# Fitting a nanobody to a DUF433 domain-containing protein

A phenylalanine sits on a loop of this DUF433 domain-containing protein, right after a tyrosine and a proline. Together with a neighboring arginine-bearing loop, that run of rings forms the site our nanobody addresses.

Target sequence: MREDLLKRIETNPKVMLGKPVIRGTRLTVEIILEKLSSGMTPEEIQMEYPFIQADDIRAALLYASEFLSLTGEYTIN

Starting nanobody (VHH): QVQLQESGGGLEQPGGSLRLSCATSGVILDDWVTGWYRQAPGKQRELVATFGLDGRIDYADFVEGRFTISRDNAKNTVYLQMNGLRPEDTAVYYCHAFFQSDDQDDFDSYWGQGTQVTVSS

The predicted pose of the binder on its target:
């Protein structure tokens, strides 16, 4: 389940300057998080981006959580 | 300028087959995310299948291998082959096309008018 969700997120230097996106699209994890933070529900996001499934939104959240976890483990300033 | 026209709906028996077509104009299929959606009476519109960038295809779980999305770039047409039809597949089926530029605030989203699929109970 967790590993299957992360497979929904891709990075490619040629797509959105390498920002993580929902696979097969140009829709970034960043914009999904911005929409959620502005108070949009997952259902409202799916109305704006109909190709996005609920698990894509969960995957974006999981990706961000993993990024924060890895940043704490690997980053030494 | 962008137009999507669905066709191929109709009345079918359980276990039967239909092929939906979405003729597009003003769309470059390689650059747009396209897909099929359906809306049954009293329900919200739901994703059926998408044809993403790089040829990536996704299906809703309820499809269970019964439907196949495809496209023919030479004809600017997206298809949905529907096999093993069930009464719960009864809905209006819509084609959708979405373009996102490098600027995330700059996107285009278009819906067709829909085609009715009815599967007898």
């Amino acid at each position: 389940m967790r590993e299957d969700l992360l497979k929904r997120i891709e990075t490619n230097p040629k797509v959105m300057l390498g920002k993580p996106v929902i696979r097969g699209t140009r829709l970034t994890v960043e914009i999904i998080l911005e929409k959620l933070s502005s108070g949009m529900t997952p259902e409202e996001i799916q109305m704006e981006y109909p190709f996005i499934q609920a698990d894509d939104i969960r995957a974006a959240l999981l990706y961000a959580s993993e990024f924060l976890s890895l940043t704490g483990e690997y980053t030494i300033n | 300028q962008v137009q999507l026209q669905e066709s191929g709906g109709g009345l079918e028996q359980p276990g039967g087959s239909l092929r939906l077509s979405c003729a597009t104009s003003g769309v470059i299929l390689d650059d747009w995310v396209t897909g099929w959606y359906r809306q049954a009476p009293g329900k919200q519109r739901e994703l059926v299948a998408t044809f993403g960038l790089d040829g990536r295809i996704d299906y809703a779980d309820f499809v269970e291998g019964r439907f196949t999305i495809s496209r023919d770039n030479a004809k600017n047409t997206v298809y949905l082959q529907m096999n093993g039809l069930r009464p719960e597949d009864t809905a209006v089926y819509y084609c959708h096309a979405f373009f996102q530029s490098d600027d995330q605030d700059d996107f285009d989203s278009y819906w067709g008018q829909g085609t009715q699929v009815t599967v007898s109970s």

Every structure and verdict on binding here comes from computation, and none has been checked at the bench. Residues are numbered sequentially along each chain, without an antibody numbering scheme.

In the starting model, the binder's V33, L47, T50 and F98 surround that phenylalanine, target F51. Binder Y37, H96 and W111 rest against target P50, while CDR2 and CDR3 reach the target loop from R23 to R26. Each variant is built on the best design so far, the baseline, and compared with it.

## D58S/F107L

Binder D58, in CDR2, forms a salt bridge with target R23, and F107, in CDR3, lies against target E48. With serine and leucine in their places, the variant is far less likely to bind, by the model.

It has no reliable docked position, so there are no new contacts to read. This pair alone cannot tell us which mutation is responsible.

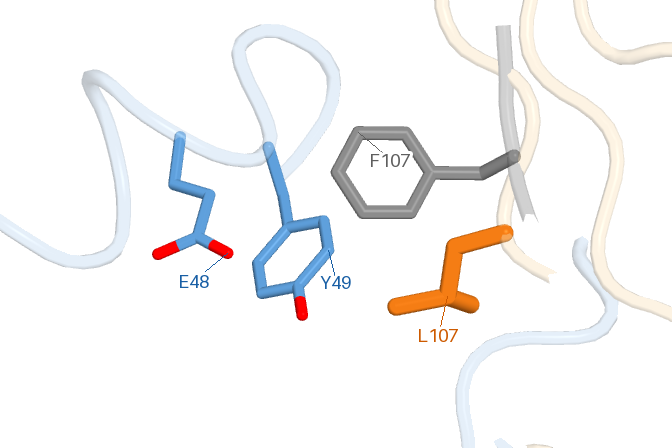
Binder F107L near target E48 and Y49, with the old side chain in gray, the new one in orange and target residues in blue. The close-ups each come from a single predicted structure, whose polar contacts are dashed; the text counts only contacts that most of the models share.

## F107L

Here only the ring beside target E48 becomes leucine, and binder D58 stays. The variant underperforms the baseline by a wide margin in silico.

Again the model cannot place the nanobody with confidence, so F107L is enough to cause the drop. Leucine may be a poor partner for this patch, but without a trustworthy structure the cause stays open.

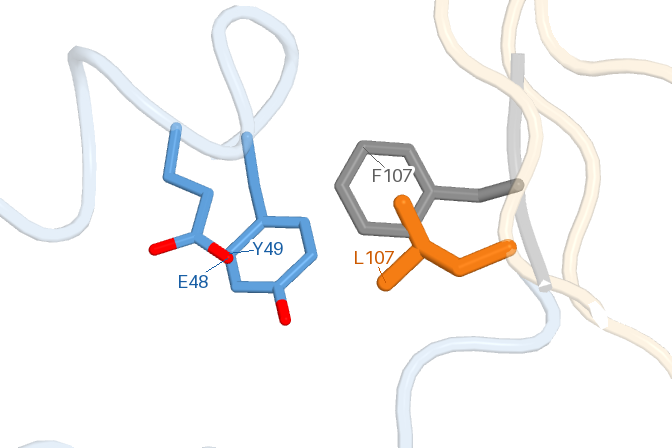
Binder F107L beside target E48 and Y49.

## L53I

In CDR2, binder L53 leans on target G24, T25 and R26, and its backbone hydrogen-bonds to that of G24. Swapping it for isoleucine leaves expected affinity about the same.

The backbone bond and the packing against T25 and R26 survive, though the packing against G24 goes. A similarly sized side chain seems to do much the same job, and the baseline keeps leucine.

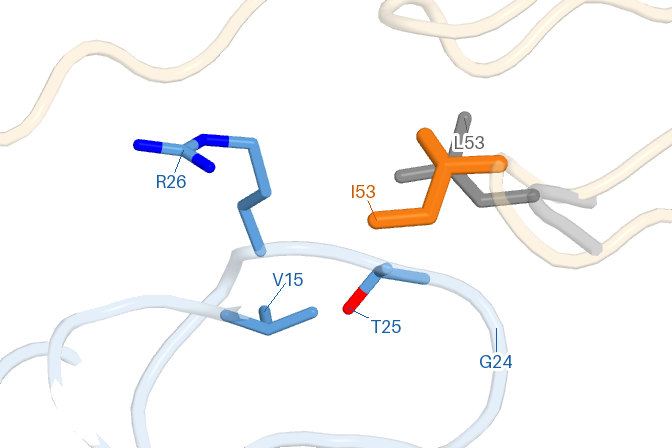
Binder L53I with target V15, G24, T25 and R26.

## V33I

Binder V33, in CDR1, touches target T25 and F51, and isoleucine extends it by one carbon. This mutation is expected to enhance affinity, and it enters the baseline.

I33 has the same partners as valine. The likely gain is a snugger fit, with the extra carbon filling space beside the target's aromatic ring.

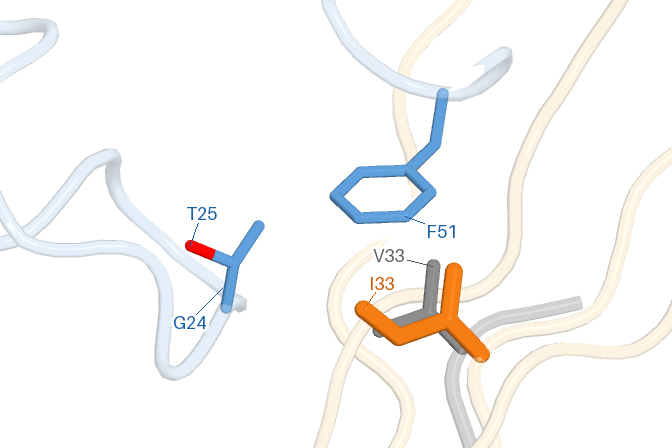
Binder V33I with target G24, T25 and F51.

## D58G

Glycine at binder position 58 removes the side chain that pairs with target R23. By the model, binding is about as likely as before, so D58 stays.

G58 has no lasting contact with the target, and the binder's framework residue L47 shifts from target F51 to Q53. The salt bridge apparently adds little, as is common for charge pairs that compete with water.

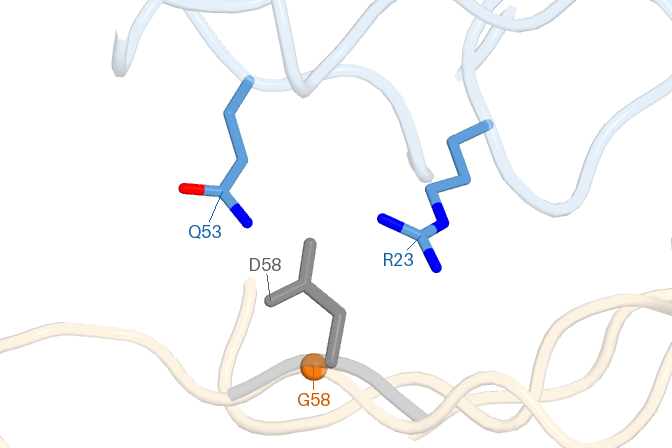
Binder D58G near target R23 and Q53.

## R56Y

In the current baseline, binder R56 in CDR2 makes a salt bridge with target E10 and touches target G24. A tyrosine here outperforms the arginine in silico and is carried forward.

Y56 gives up the charge pair and lies against target R23 and G24. Elsewhere, binder L47 picks up target Q53, and binder Q104 stops packing against target T28. An aromatic ring plausibly suits the neighborhood of R23 better than another positive charge does.

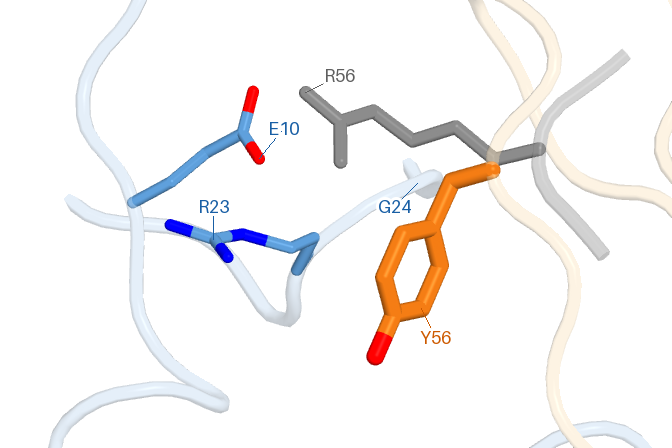
Binder R56Y with target E10, R23 and G24.

## D58A/F98L

Binder D58 now hydrogen-bonds to target Q53 and sits near the like-charged target D56, while F98 in CDR3 contacts target Y49 and F51. Changing them to alanine and leucine makes little difference to predicted affinity, and neither mutation is kept.

A58 only grazes Q53, and L98 holds F51 but loses Y49. Binder H96 also leaves target P50, binder Q100 gains a hydrogen bond to the target R26 backbone, and binder D61 approaches another acid, target D55. Gains and losses may be cancelling.

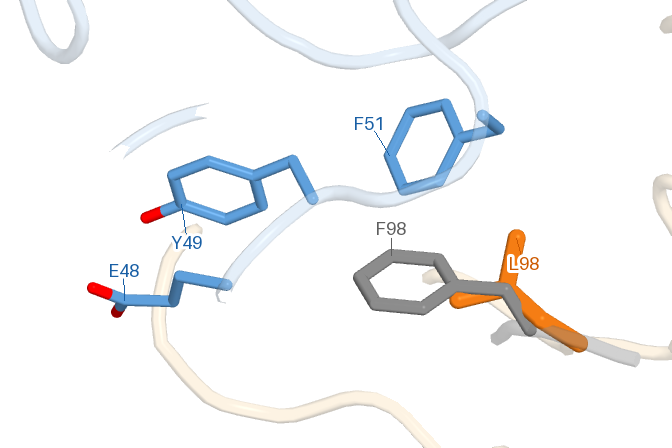
Binder F98L with target E48, Y49 and F51.

## F107H

Binder F107, which at this stage rests on target E48 and Y49, becomes histidine. The variant performs on a par with the baseline in silico and is set aside.

H107 keeps both partners and adds a hydrogen bond to E48. Its flat, polar ring seems an adequate substitute where leucine, in an earlier background, is not.

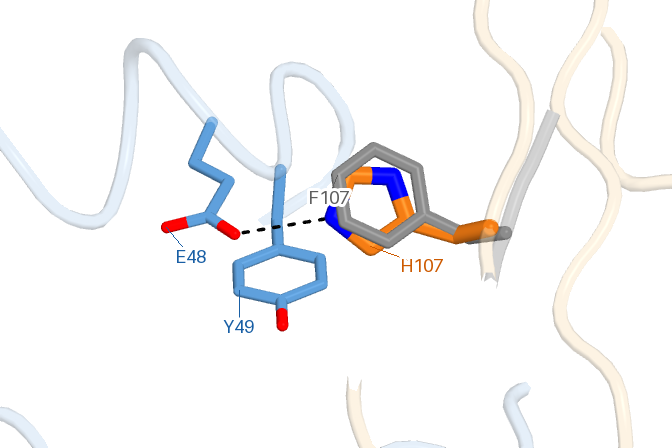
Binder F107H beside target E48 and Y49.

## D58S/D105E

Serine replaces binder D58, the hydrogen-bond partner of target Q53, and glutamate replaces D105, a CDR3 residue that just brushes target K35. Expected affinity holds level, and the baseline is unchanged.

S58 preserves the hydrogen bond without putting a charge near target D56. E105 finds no stable partner, and binder F107 slips off target Y49. The neutral result fits the idea that F107L drives the earlier drop with D58S/F107L.

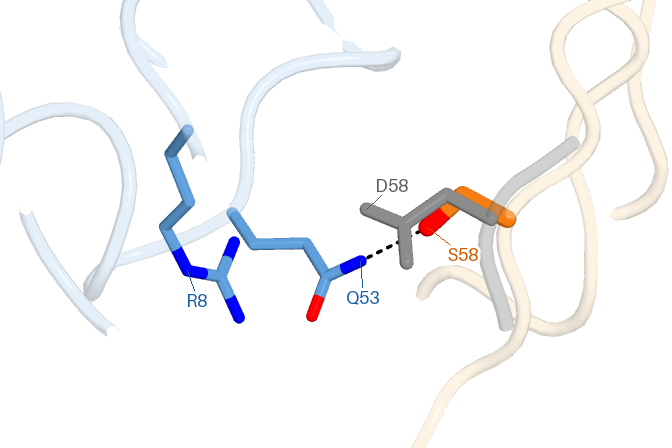
Binder D58S near target R8 and Q53.

## L53A

Alanine trims back binder L53, which spans target G24, T25 and R26. The model rates this variant less likely to bind, so leucine remains.

A53 makes only glancing contact with G24, and the backbone hydrogen bond is gone. Since isoleucine keeps that bond, a larger side chain probably helps hold the two backbones together.

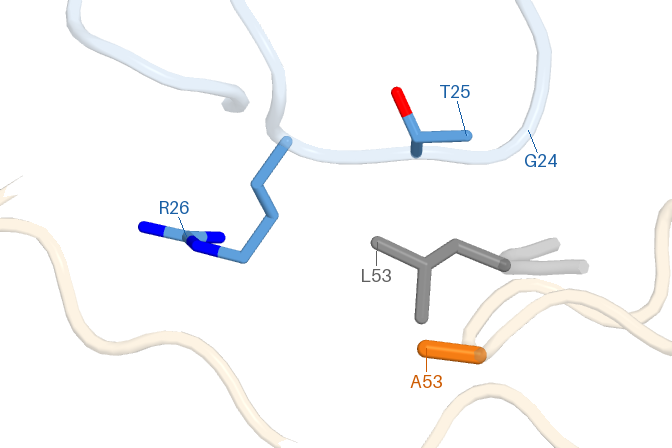
Binder L53A with target G24, T25 and R26.

## D105S

Binder D105, in marginal contact with target K35, changes to serine. In silico the result is a tie, and the aspartate stays.

Like glutamate before it, serine makes no persistent contact. This position appears to lie outside the working interface.

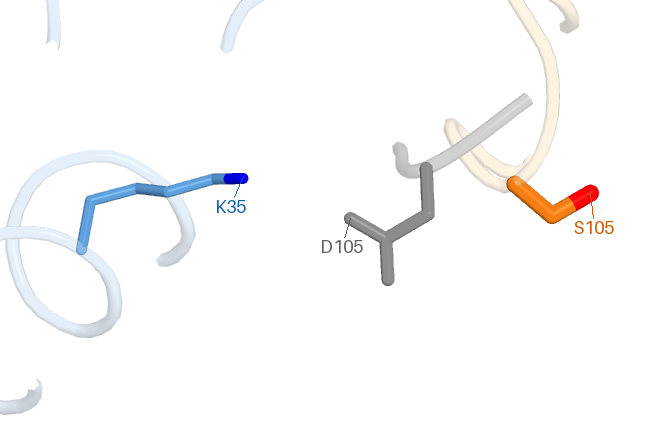
Binder D105S near target K35.

## Q104Y

In CDR3, binder Q104 touches target M16 and I31 and hydrogen-bonds to the backbone of target R26. Tyrosine is expected neither to enhance nor to reduce affinity appreciably, and it is not adopted.

Y104 retains only the contact with I31. That suggests the glutamine's other interactions are worth little, or that the ring makes up for them.

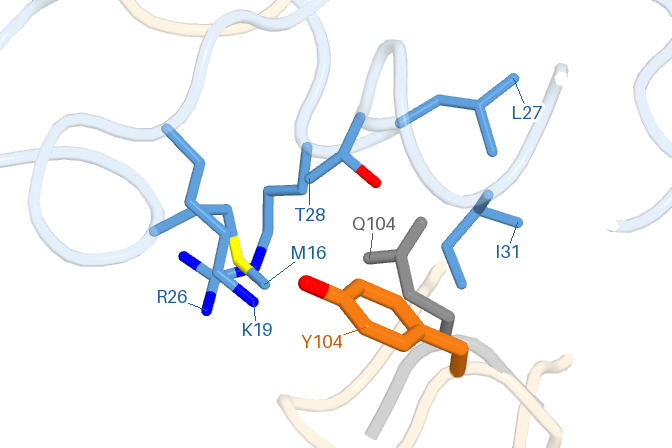
Binder Q104Y among target M16, R26, T28 and I31.

## L53R/F107D

This variant puts arginine at binder position 53, against target G24 to R26, and aspartate in place of the binder ring on target E48 and Y49. Together they outperform the baseline in silico, and both are carried forward.

R53 preserves leucine's backbone bond and packing, despite lying near the positive charge of target R26. D107 scarcely reaches Y49. Other binder residues gain contacts: D31 forms a salt bridge with R26, Q100 hydrogen-bonds to the R26 backbone, and F98 meets target P50.

Arginine's long stem probably stands in for leucine, and the benefit may come from the loops settling differently. Neither mutation is tested alone, so neither gets the credit. Still, position 107 evidently needs no ring in this setting, which leaves the F107L result unexplained.

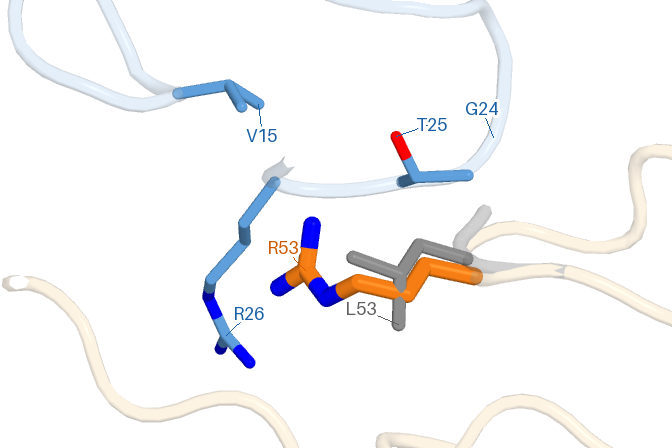
Binder L53R with target V15, G24, T25 and R26.

## D102E

Binder D102, in CDR3, forms a salt bridge with target R26, and glutamate carries the same charge one carbon farther out. The variant is about equally likely to bind, by the model, so D102 is retained.

E102 loses the bridge and only skims target M16 and R26. Binder D31 also pairs with R26 in this baseline, which may cushion the loss.

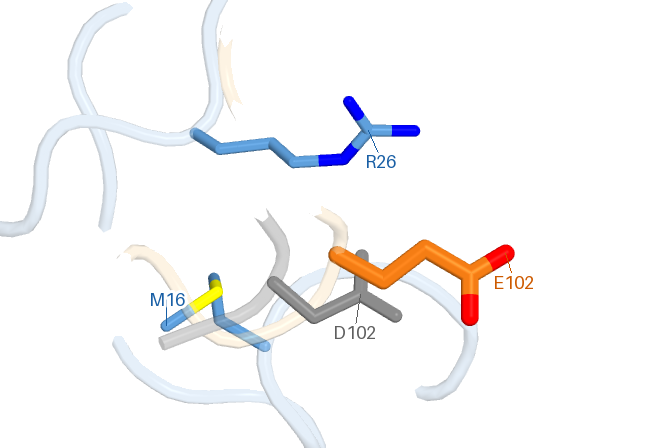
Binder D102E near target M16 and R26.

## R53W/Q104I

Tryptophan replaces binder R53 along target G24 to R26, and isoleucine replaces binder Q104, which now touches only target M16. Predicted affinity stays roughly where it is, and the baseline stands.

W53 keeps the backbone bond to G24, contacts target V15, T25 and R26, and hydrogen-bonds to the T25 backbone. I104 has no settled contact. At target R26, binder D31 adds a hydrogen bond through its backbone while binder D102 loses its salt bridge. Position 53 seems to have room for bulk, though the two mutations could be offsetting each other.

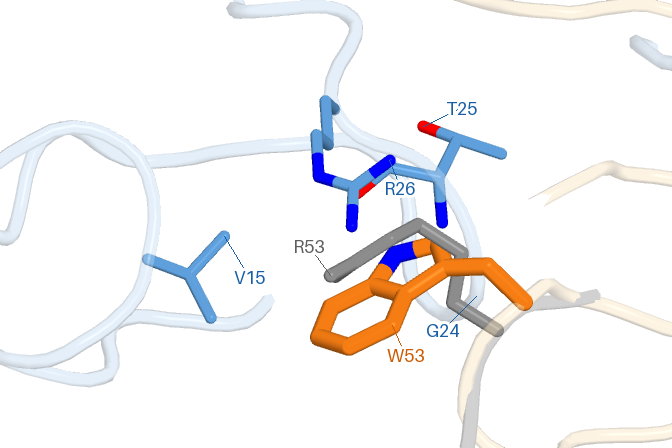
Binder R53W with target V15, G24, T25 and R26.

## I33F/D102G

Binder I33, against target T25 and F51, grows to phenylalanine, while binder D102, paired with target R26, shrinks to glycine. The combination is expected to reduce affinity sharply and is dropped.

F33 reaches R26 as well as T25 and F51, and G102 loses touch with the target. Binder R53 moves off R26 toward target E10, V15 and the T25 backbone, and binder Q104 leaves target M16.

The large ring may crowd its neighbors, or glycine may loosen CDR3. D102E loses the same salt bridge without penalty, so that loss alone is an unlikely explanation, but the two mutations cannot be separated here.

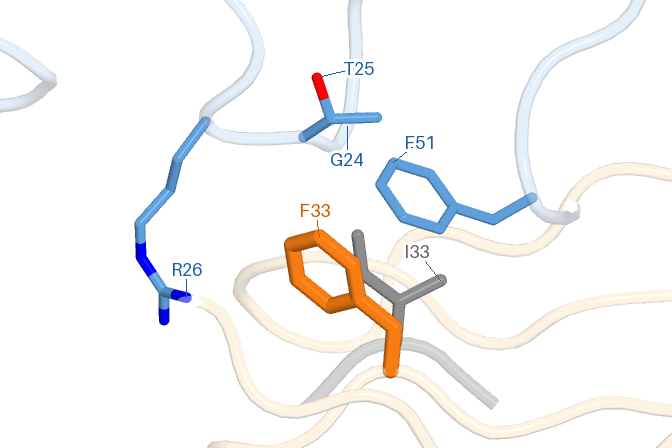
Binder I33F with target G24, T25, R26 and F51.

## D54G/Q104G

Binder D54, in CDR2, has no regular target contact, and binder Q104 rests on target M16. With glycine at both positions, the nanobody is more likely to bind, by the model, and becomes the baseline.

G54 still has no partner, and G104 only brushes M16, so the contacts do not explain the gain. Glycine may let either loop adopt a more comfortable turn.

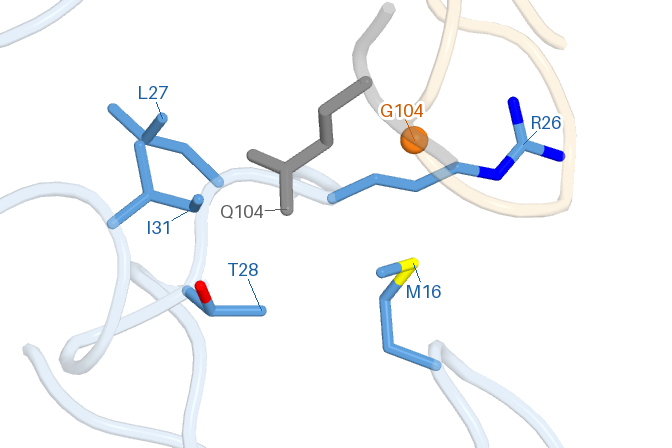
Binder Q104G with target M16, R26, L27, T28 and I31.

## V33I/L53R/D54G/R56Y/Q104G/F107D

The best design overall carries these six mutations. It far outperforms the starting nanobody in silico, and its interface is predicted with confidence.

Final sequence: QVQLQESGGGLEQPGGSLRLSCATSGVILDDWITGWYRQAPGKQRELVATFGRGGYIDYADFVEGRFTISRDNAKNTVYLQMNGLRPEDTAVYYCHAFFQSDDGDDDDSYWGQGTQVTVSS

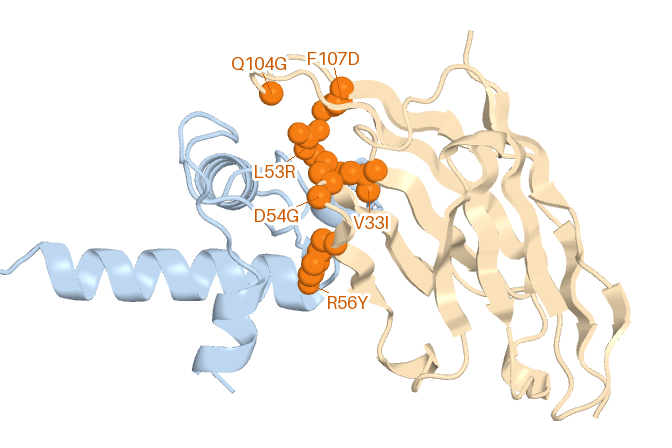
The whole final complex, with the target in pale blue, the binder in pale orange and side chains that differ from the start as orange spheres.

## What this target wants from a binder

The predictions favor a close, largely hydrophobic fit around target P50 and F51. Binder I33, L47, T50 and F98 enclose F51, while Y37, H96, F98 and W111 meet P50, and Y37 hydrogen-bonds to that loop's backbone. Of these positions, only 33 and 98 are varied here. Isoleucine is preferred to valine at 33, while phenylalanine there fares badly alongside D102G.

Along target R23 to R26, the model favors tyrosine over arginine at binder position 56, and a side chain at 53 large enough to support the backbone bond with G24. Binder D31, Q100 and D102 give target R26 acidic and polar partners, although the D102 salt bridge appears dispensable.

Binder positions 58, 104 and 105 tolerate a range of substitutions, and glycines at 54 and 104 are favored as a pair. Position 107 accepts phenylalanine, histidine or, together with R53, aspartate. The changes to avoid, by these predictions, are alanine at 53, leucine at 107 and the I33F/D102G combination.